Tuning a minibinder against an Imm1 family immunity protein

The starting design is an 81-residue minibinder that lays its third strand alongside a strand of its target, an Imm1 family immunity protein from Streptomyces. Beside this pairing, a binder helix rests against a target helix. All the structures and binding effects here are computed, not measured.

Target sequence: MLDLVGFQGGHGVAELLRVGVNSSTGYGGLVWYVSPKRAGESGDEKSQSCWVSDNPAPPDFDPRVLSDPGCPLWYDPRSTLPVARVRAALREFCRMGTGDRPECVQWVRGEINGERLDAHS

Starting binder: GEIPERFIFKENGDEDEDEDEDDIYVEIPVRIIIDKKNKEVYLNIELIPSKKFKDSKKLRKQALEALEESFKAFEKAAKEL

Predicted structure:
Amino acid sequence: MLDLVGFQGGHGVAELLRVGVNSSTGYGGLVWYVSPKRAGESGDEKSQSCWVSDNPAPPDFDPRVLSDPGCPLWYDPRSTLPVARVRAALREFCRMGTGDRPECVQWVRGEINGERLDAHS
Amino acid sequence: GEIPERFIFKENGDEDEDEDEDDIYVEIPVRIIIDKKNKEVYLNIELIPSKKFKDSKKLRKQALEALEESFKAFEKAAKEL
Repeated sequence: MLDLVGFQGGHGVAELLRVGVNSSTGYGGLVWYVSPKRAGESGDEKSQSCWVSDNPAPPDFDPRVLSDPGCPLWYDPRSTLPVARVRAALREFCRMGTGDRPECVQWVRGEINGERLDAHS
Repeated sequence: GEIPERFIFKENGDEDEDEDEDDIYVEIPVRIIIDKKNKEVYLNIELIPSKKFKDSKKLRKQALEALEESFKAFEKAAKEL
């Protein structure tokens, strides 16, 4: 779980949803992964495998949300959301059962470790 | 400080009759990480839906309940810190 071994060793992992939350700040972040095969089939014409949560109104402080606790790595504040939004996305993912990307939050292209592709440094 | 936790779901207890493969249809790794120095508790969850998870409303309901329990445990850990 420190890396993506589970989905790598699982063969045919079609989708996954990762979530991290920090209790003291009340913020969390999400990664949605889809296999390259699924990405090409479902009308994701760009064949994007990894998407990270996106907050169009991000906090003006770093809420310190772990994206990869083994490294460790932290989400960019622009990818952090109040925990209620994170929980809503988890519930949608489970309830729908399709593996589709939750629609109740916004997303940006990223890496499985939670980094955004639009990083500025 | 970590408190690893996993929820393992099976559809129909009867499949234990032939347990030739592992009966795990959904595994929900949940980690609660306690940072005493900064007085912070972190929760990390990973969901990987299997075909059976996608096809079973019962398994999805059980996963939703497990998620609620995970957040409850997380909140309790934060209060005790």

Backbone hydrogen bonds join binder residues 41, 43, 45 and 47 to target Ser23, Val21, Val19 and Leu17. The binder helix contributes Leu64, Leu67, Phe71 and Phe74, flanked by salt bridges. Each variant mutates the parent sequence, meaning the best binder so far.

With isoleucine 45 to valine, leucine 64 to valine and phenylalanine 71 to methionine, predicted affinity is lower than the parent's. Both valines keep their predecessors' contacts. Phe71 lies against target Val21, Arg87 and Leu90, whereas methionine keeps only Arg87, so lost hydrophobic packing may contribute.

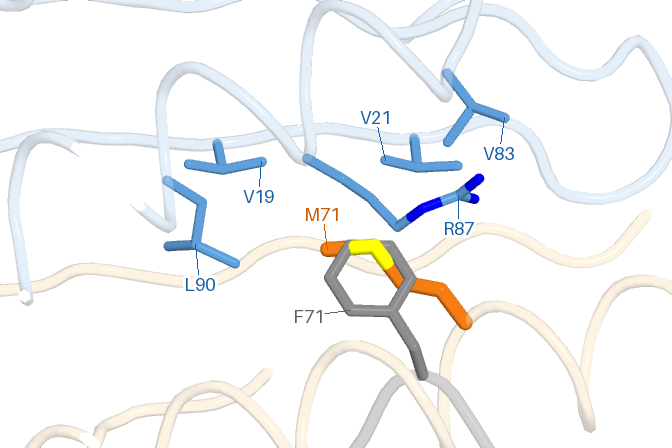
Phenylalanine 71 (gray) to methionine (orange), with target Val21, Arg87 and Leu90 (blue). Only one of the repeated predictions is pictured each time, with dashes for its possible hydrogen bonds; the text goes by what most predictions agree on, which may be fewer bonds.

Mutating valine 41 to leucine and arginine 60 to phenylalanine is expected to lower affinity sharply. Leu41 preserves the bonds to target Ser23. Position 60 trades a hydrogen bond to the target's Arg95 backbone for packing against Cys94 and Gly97, perhaps a poor exchange beside polar backbone atoms.

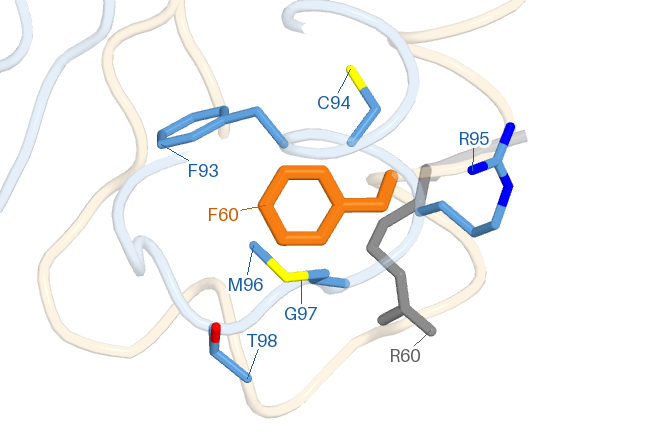
Arginine 60 to phenylalanine, beside target Cys94, Arg95 and Gly97.

In the prediction, leucine 43 to glutamine with phenylalanine 53 to tyrosine makes binding little different. Gln43 still pairs with target Val21 through its backbone, and the Tyr53 hydroxyl finds the backbone of target Cys94. The parent stays, as it does after any tie.

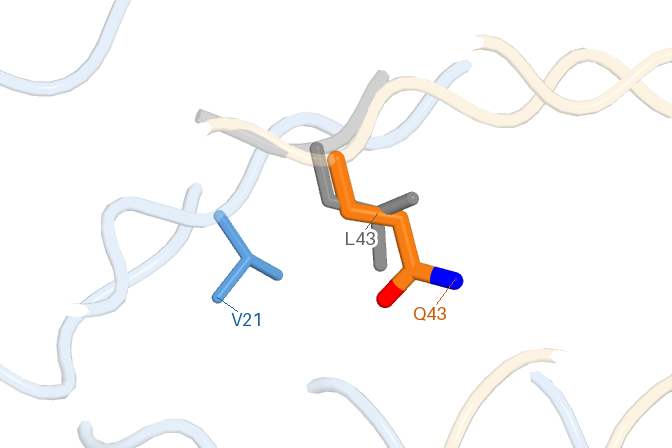
Leucine 43 to glutamine, opposite target Val21.

The variant with valine 41 to asparagine and leucine 47 to histidine has far lower predicted affinity. Both positions keep their contacts, so these alone do not explain the drop. One possible cost is burying polar histidine among the target's hydrophobic Leu90, Phe93 and Cys94.

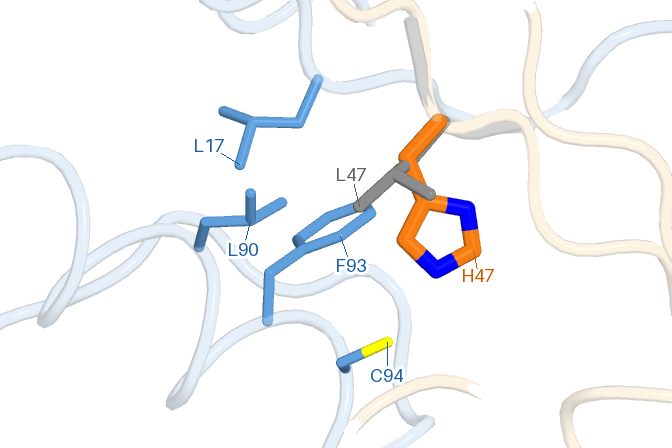
Leucine 47 to histidine, among target Leu17, Leu90, Phe93 and Cys94.

Asparagine 38 to aspartate with phenylalanine 53 to serine is expected to leave affinity roughly intact. Asp38 gains a salt bridge to target Arg64, while Ser53 swaps packing against target Cys94 for a hydrogen bond to Gly97. Binder Lys54 loses its bridge to target Glu15, so the effects may cancel.

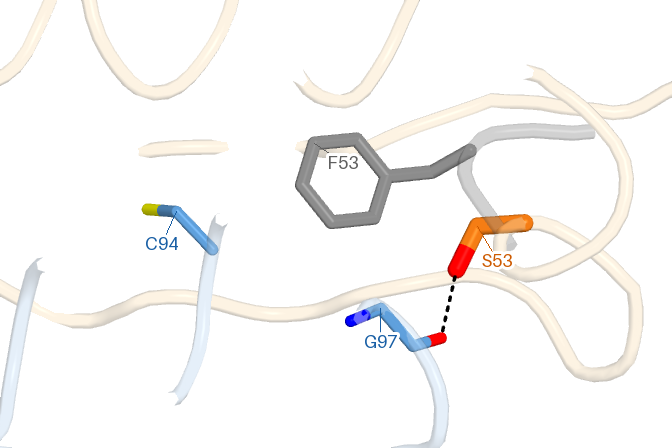
Phenylalanine 53 to serine, near target Cys94 and Gly97.

As modelled, phenylalanine 53 to tryptophan with glutamate 75 to proline would weaken binding. Trp53 still rests on target Cys94, but Pro75 gives up the salt bridge to target Arg87. Proline also lacks a backbone amide hydrogen and may unsettle the binder helix.

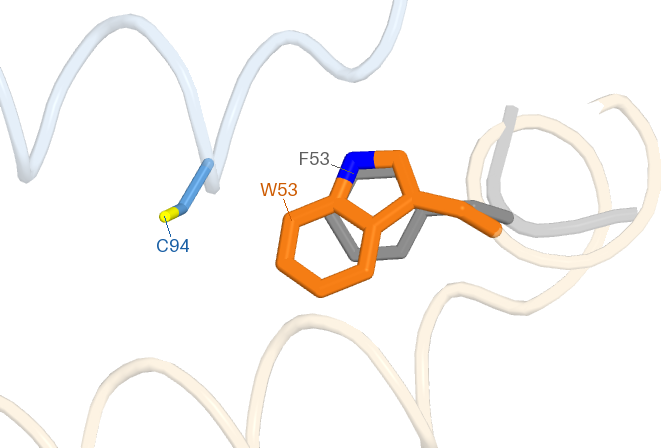
Phenylalanine 53 to tryptophan, beside target Cys94.

With asparagine 44 to tyrosine, proline 49 to leucine and glutamate 68 to tryptophan, computed affinity is about the same. Tyr44 adds a hydrogen bond to target Arg18, and Leu49 a backbone bond to target Glu15. Trp68 replaces salt bridges to target Arg87 and Arg91 with packing, which long arginine side chains can also support.

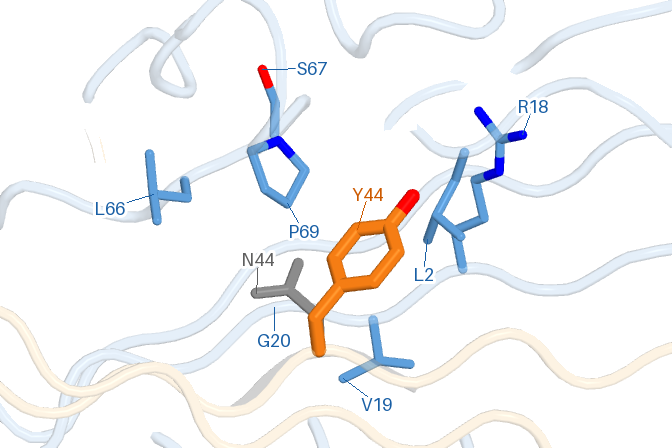
Asparagine 44 to tyrosine, near target Arg18, Leu66 and Pro69.

Arginine 6 to histidine, glutamate 40 to lysine and leucine 64 to tyrosine together are expected to reduce affinity greatly. Position 6 has little contact to lose. Lys40, however, puts a positive charge where glutamate paired with target Arg64, and the bulkier Tyr64 keeps target Arg91 but loses Cys94. Either could be costly.

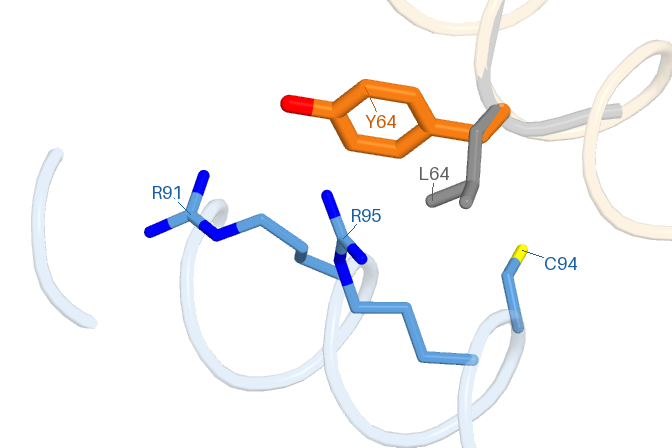
Leucine 64 to tyrosine, beside target Arg91, Cys94 and Arg95.

On this prediction, tyrosine 42 to phenylalanine with isoleucine 48 to lysine would strengthen binding. Without its hydroxyl, the ring at 42 loses a hydrogen bond to target Arg64 but adds Trp74 to its contacts with Asn22 and Leu66, suggesting that this patch prefers a nonpolar partner. Lys48 keeps target Leu16 and loses Val13. Both mutations enter the parent sequence.

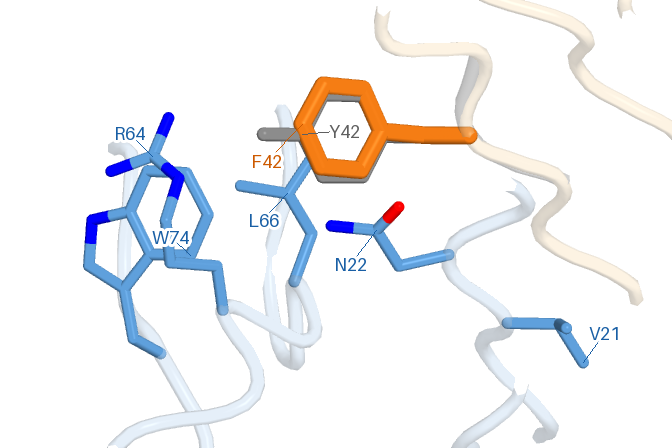
Tyrosine 42 to phenylalanine, among target Asn22, Arg64, Leu66 and Trp74.

The variant with proline 49 to glycine and phenylalanine 71 to tryptophan roughly matches the new parent in predicted affinity. Glycine gives up packing against target Phe93, while the larger ring at 71 extends to target Val83, possibly compensating.

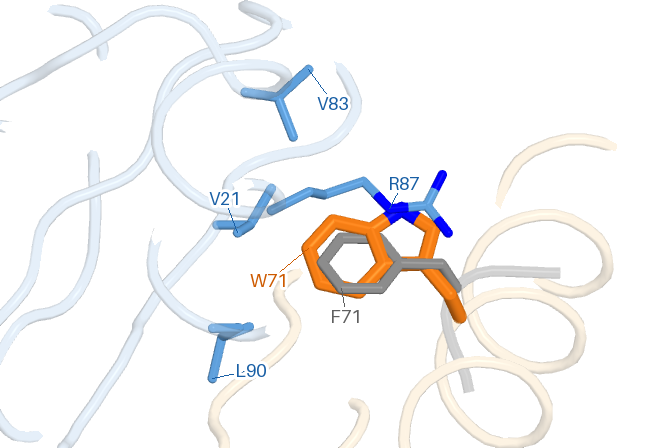
Phenylalanine 71 to tryptophan, among target Val21, Val83, Arg87 and Leu90.

Arginine 31 to histidine, glutamate 46 to histidine and phenylalanine 71 to leucine are expected to leave affinity much as it is. Position 31 remains peripheral, and His46 holds target Arg18 by a hydrogen bond instead of a salt bridge. Leu71 loses target Leu90 but still covers Val21 and Arg87, apparently enough here.

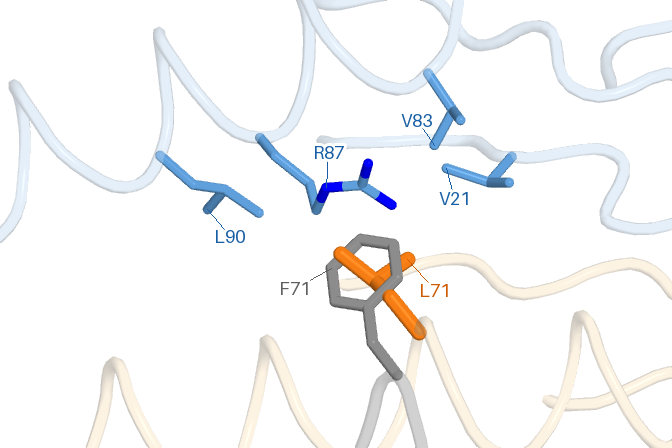
Phenylalanine 71 to leucine, with target Val21, Arg87 and Leu90.

As computed, leucine 47 to isoleucine, glutamate 68 to lysine and phenylalanine 74 to leucine would make binding stronger. Ile47 keeps target Phe93 and Cys94 and reaches Leu90, which the parent's leucine misses, so its branching may fit better. Leu74 retains the contacts with target Val21 and Ser23. The salt bridges to target Arg87 and Arg91 disappear, suggesting they are dispensable. All three mutations are carried forward, though none can be credited alone.

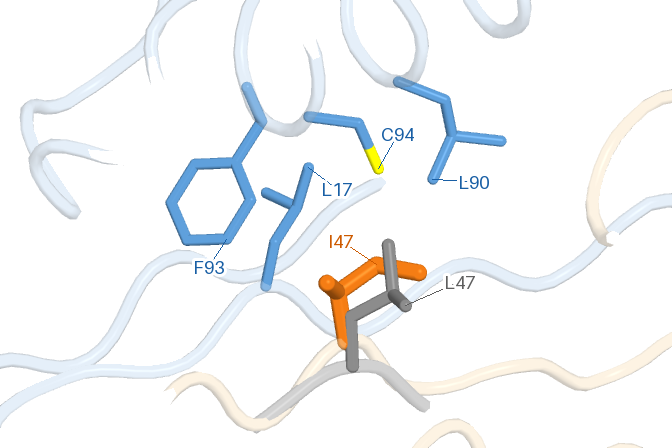
Leucine 47 to isoleucine, among target Leu17, Leu90, Phe93 and Cys94.

With asparagine 38 to leucine, isoleucine 45 to lysine and lysine 48 to glutamine, predicted affinity is far lower. The binder cannot be placed reliably, so its new contacts are unknown. Ile45 pairs with target Val19 in the parent, and a charge in that hydrophobic neighborhood is a plausible problem.

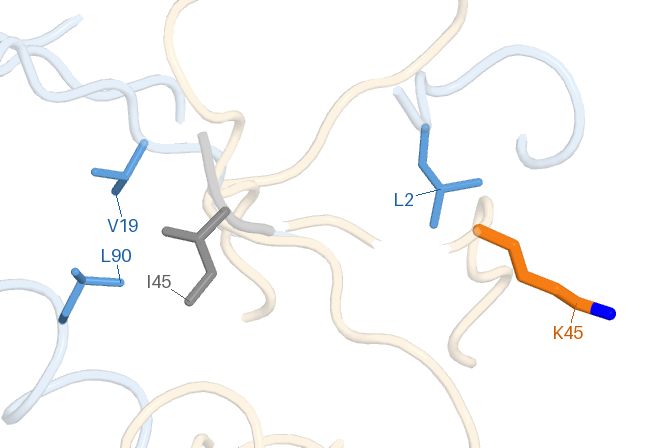
Isoleucine 45 to lysine, overlaid on the parent's pose, near target Leu2, Val19 and Leu90.

Glutamate 46 to aspartate with phenylalanine 71 to serine is expected to cut affinity steeply. Asp46 maintains the salt bridge to target Arg18. Small, polar Ser71 only grazes target Arg87 and leaves Val21 and Leu90, making it the likelier cause.

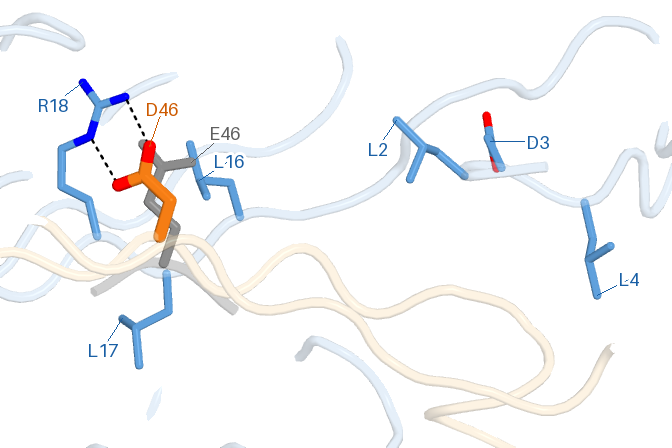
Glutamate 46 to aspartate, beside target Leu16, Leu17 and Arg18.

In the model, phenylalanine 42 to tyrosine, asparagine 44 to aspartate and phenylalanine 71 to leucine would make binding much weaker. Tyr42 trades target Trp74 for the Arg64 hydrogen bond, and Asp44 trades a bond to the target's Leu66 backbone for a bridge to Arg18. Leu71 now only brushes target Val21 and Leu90. Since leucine is tolerated there earlier, its effect may depend on the surrounding mutations.

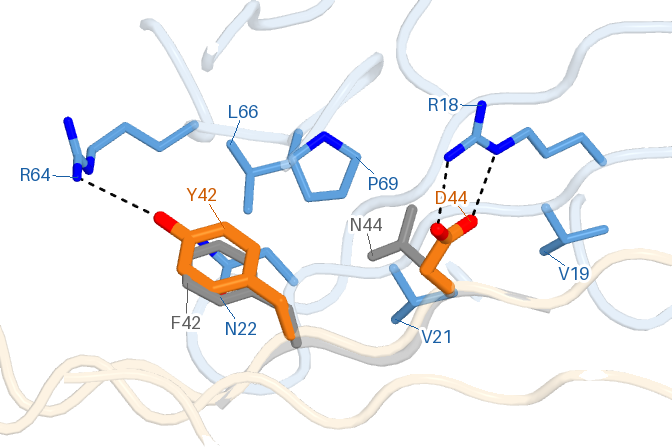
Phenylalanine 42 to tyrosine and asparagine 44 to aspartate, with target Arg18, Arg64, Leu66 and Pro69.

The variant with phenylalanine 42 to methionine and leucine 74 to methionine has about the parent's computed affinity. Met42 still meets target Asn22, Leu66 and Trp74, and Met74 still meets target Val21 and Ser23. Flexible nonpolar chains seem adequate at both sites.

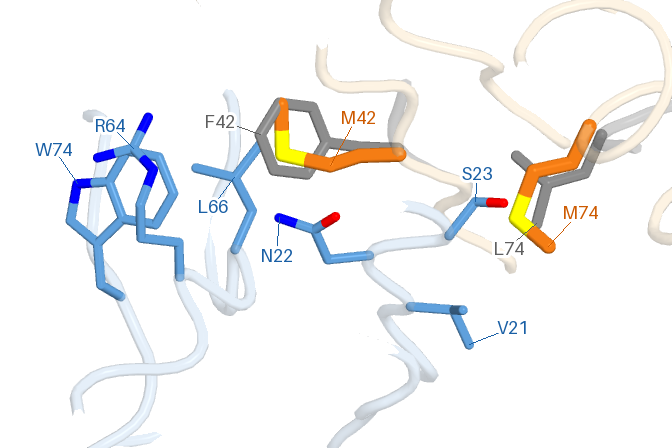
Phenylalanine 42 and leucine 74 to methionine, with target Val21, Ser23, Leu66 and Trp74.

Lysine 54 to aspartate with phenylalanine 71 to histidine is expected to lower affinity substantially. No dependable arrangement of the complex emerges. In the parent, Lys54 lies against target Gly97 and Thr98, and Phe71 covers target Val21 and Leu90, so either the charge reversal or the more polar ring could be responsible.

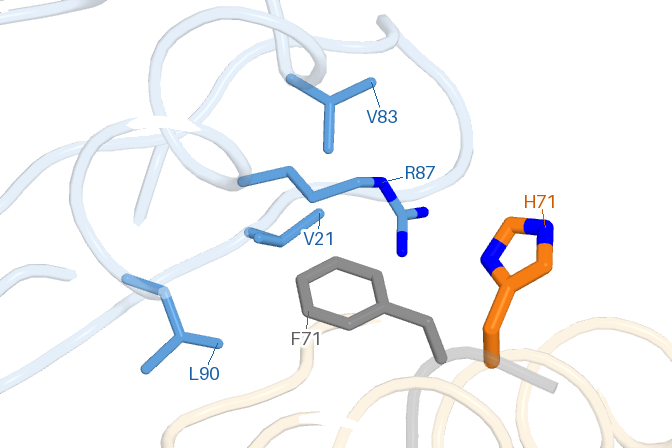
Phenylalanine 71 to histidine, with target Val21, Val83, Arg87 and Leu90.

As predicted, the combination of valine 41 to threonine, phenylalanine 42 to isoleucine and alanine 78 to threonine would make binding weaker. Thr41 and Thr78 add hydrogen bonds to target Ser24 and Ser23, respectively. The shorter Ile42 keeps target Leu66 but loses Asn22 and Trp74, which may outweigh those gains.

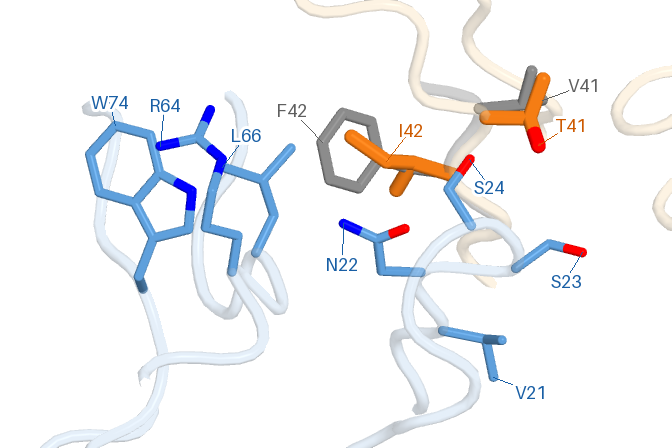
Valine 41 to threonine and phenylalanine 42 to isoleucine, with target Asn22, Ser23, Leu66 and Trp74.

The best design overall carries tyrosine 42 to phenylalanine, leucine 47 to isoleucine, isoleucine 48 to lysine, glutamate 68 to lysine and phenylalanine 74 to leucine. It is predicted to bind far better than the starting design, with a confidently modelled interface.

Final binder: GEIPERFIFKENGDEDEDEDEDDIYVEIPVRIIIDKKNKEVFLNIEIKPSKKFKDSKKLRKQALEALKESFKALEKAAKEL

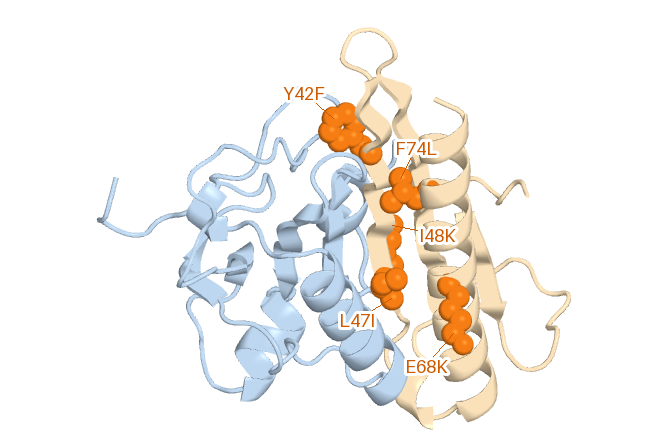
The final complex, with the target pale blue, the binder pale orange and side chains that differ from the start as orange spheres.

For this target, the predictions favor a binder strand paired through positions 41, 43, 45 and 47 and supported by hydrophobic packing. Position 42 does best with a nonpolar side chain that reaches target Trp74, such as phenylalanine or methionine. Position 47 suits an aliphatic residue against target Leu90, Phe93 and Cys94. On the helix, position 71 favors phenylalanine or tryptophan over target Val21 and Leu90, with leucine less dependable, while 74 accepts leucine or methionine. Binder positions 49 and 68 appear more forgiving.

The predictions also favor keeping binder Glu40 by target Arg64, a hydrogen-bonding residue at 46 by target Arg18, and binder Arg60 by the target's Arg95 backbone. They argue against polar or charged side chains at 45, 47 and 71, and against proline in the helix, although each of these lessons is inferred from mutations made in combination.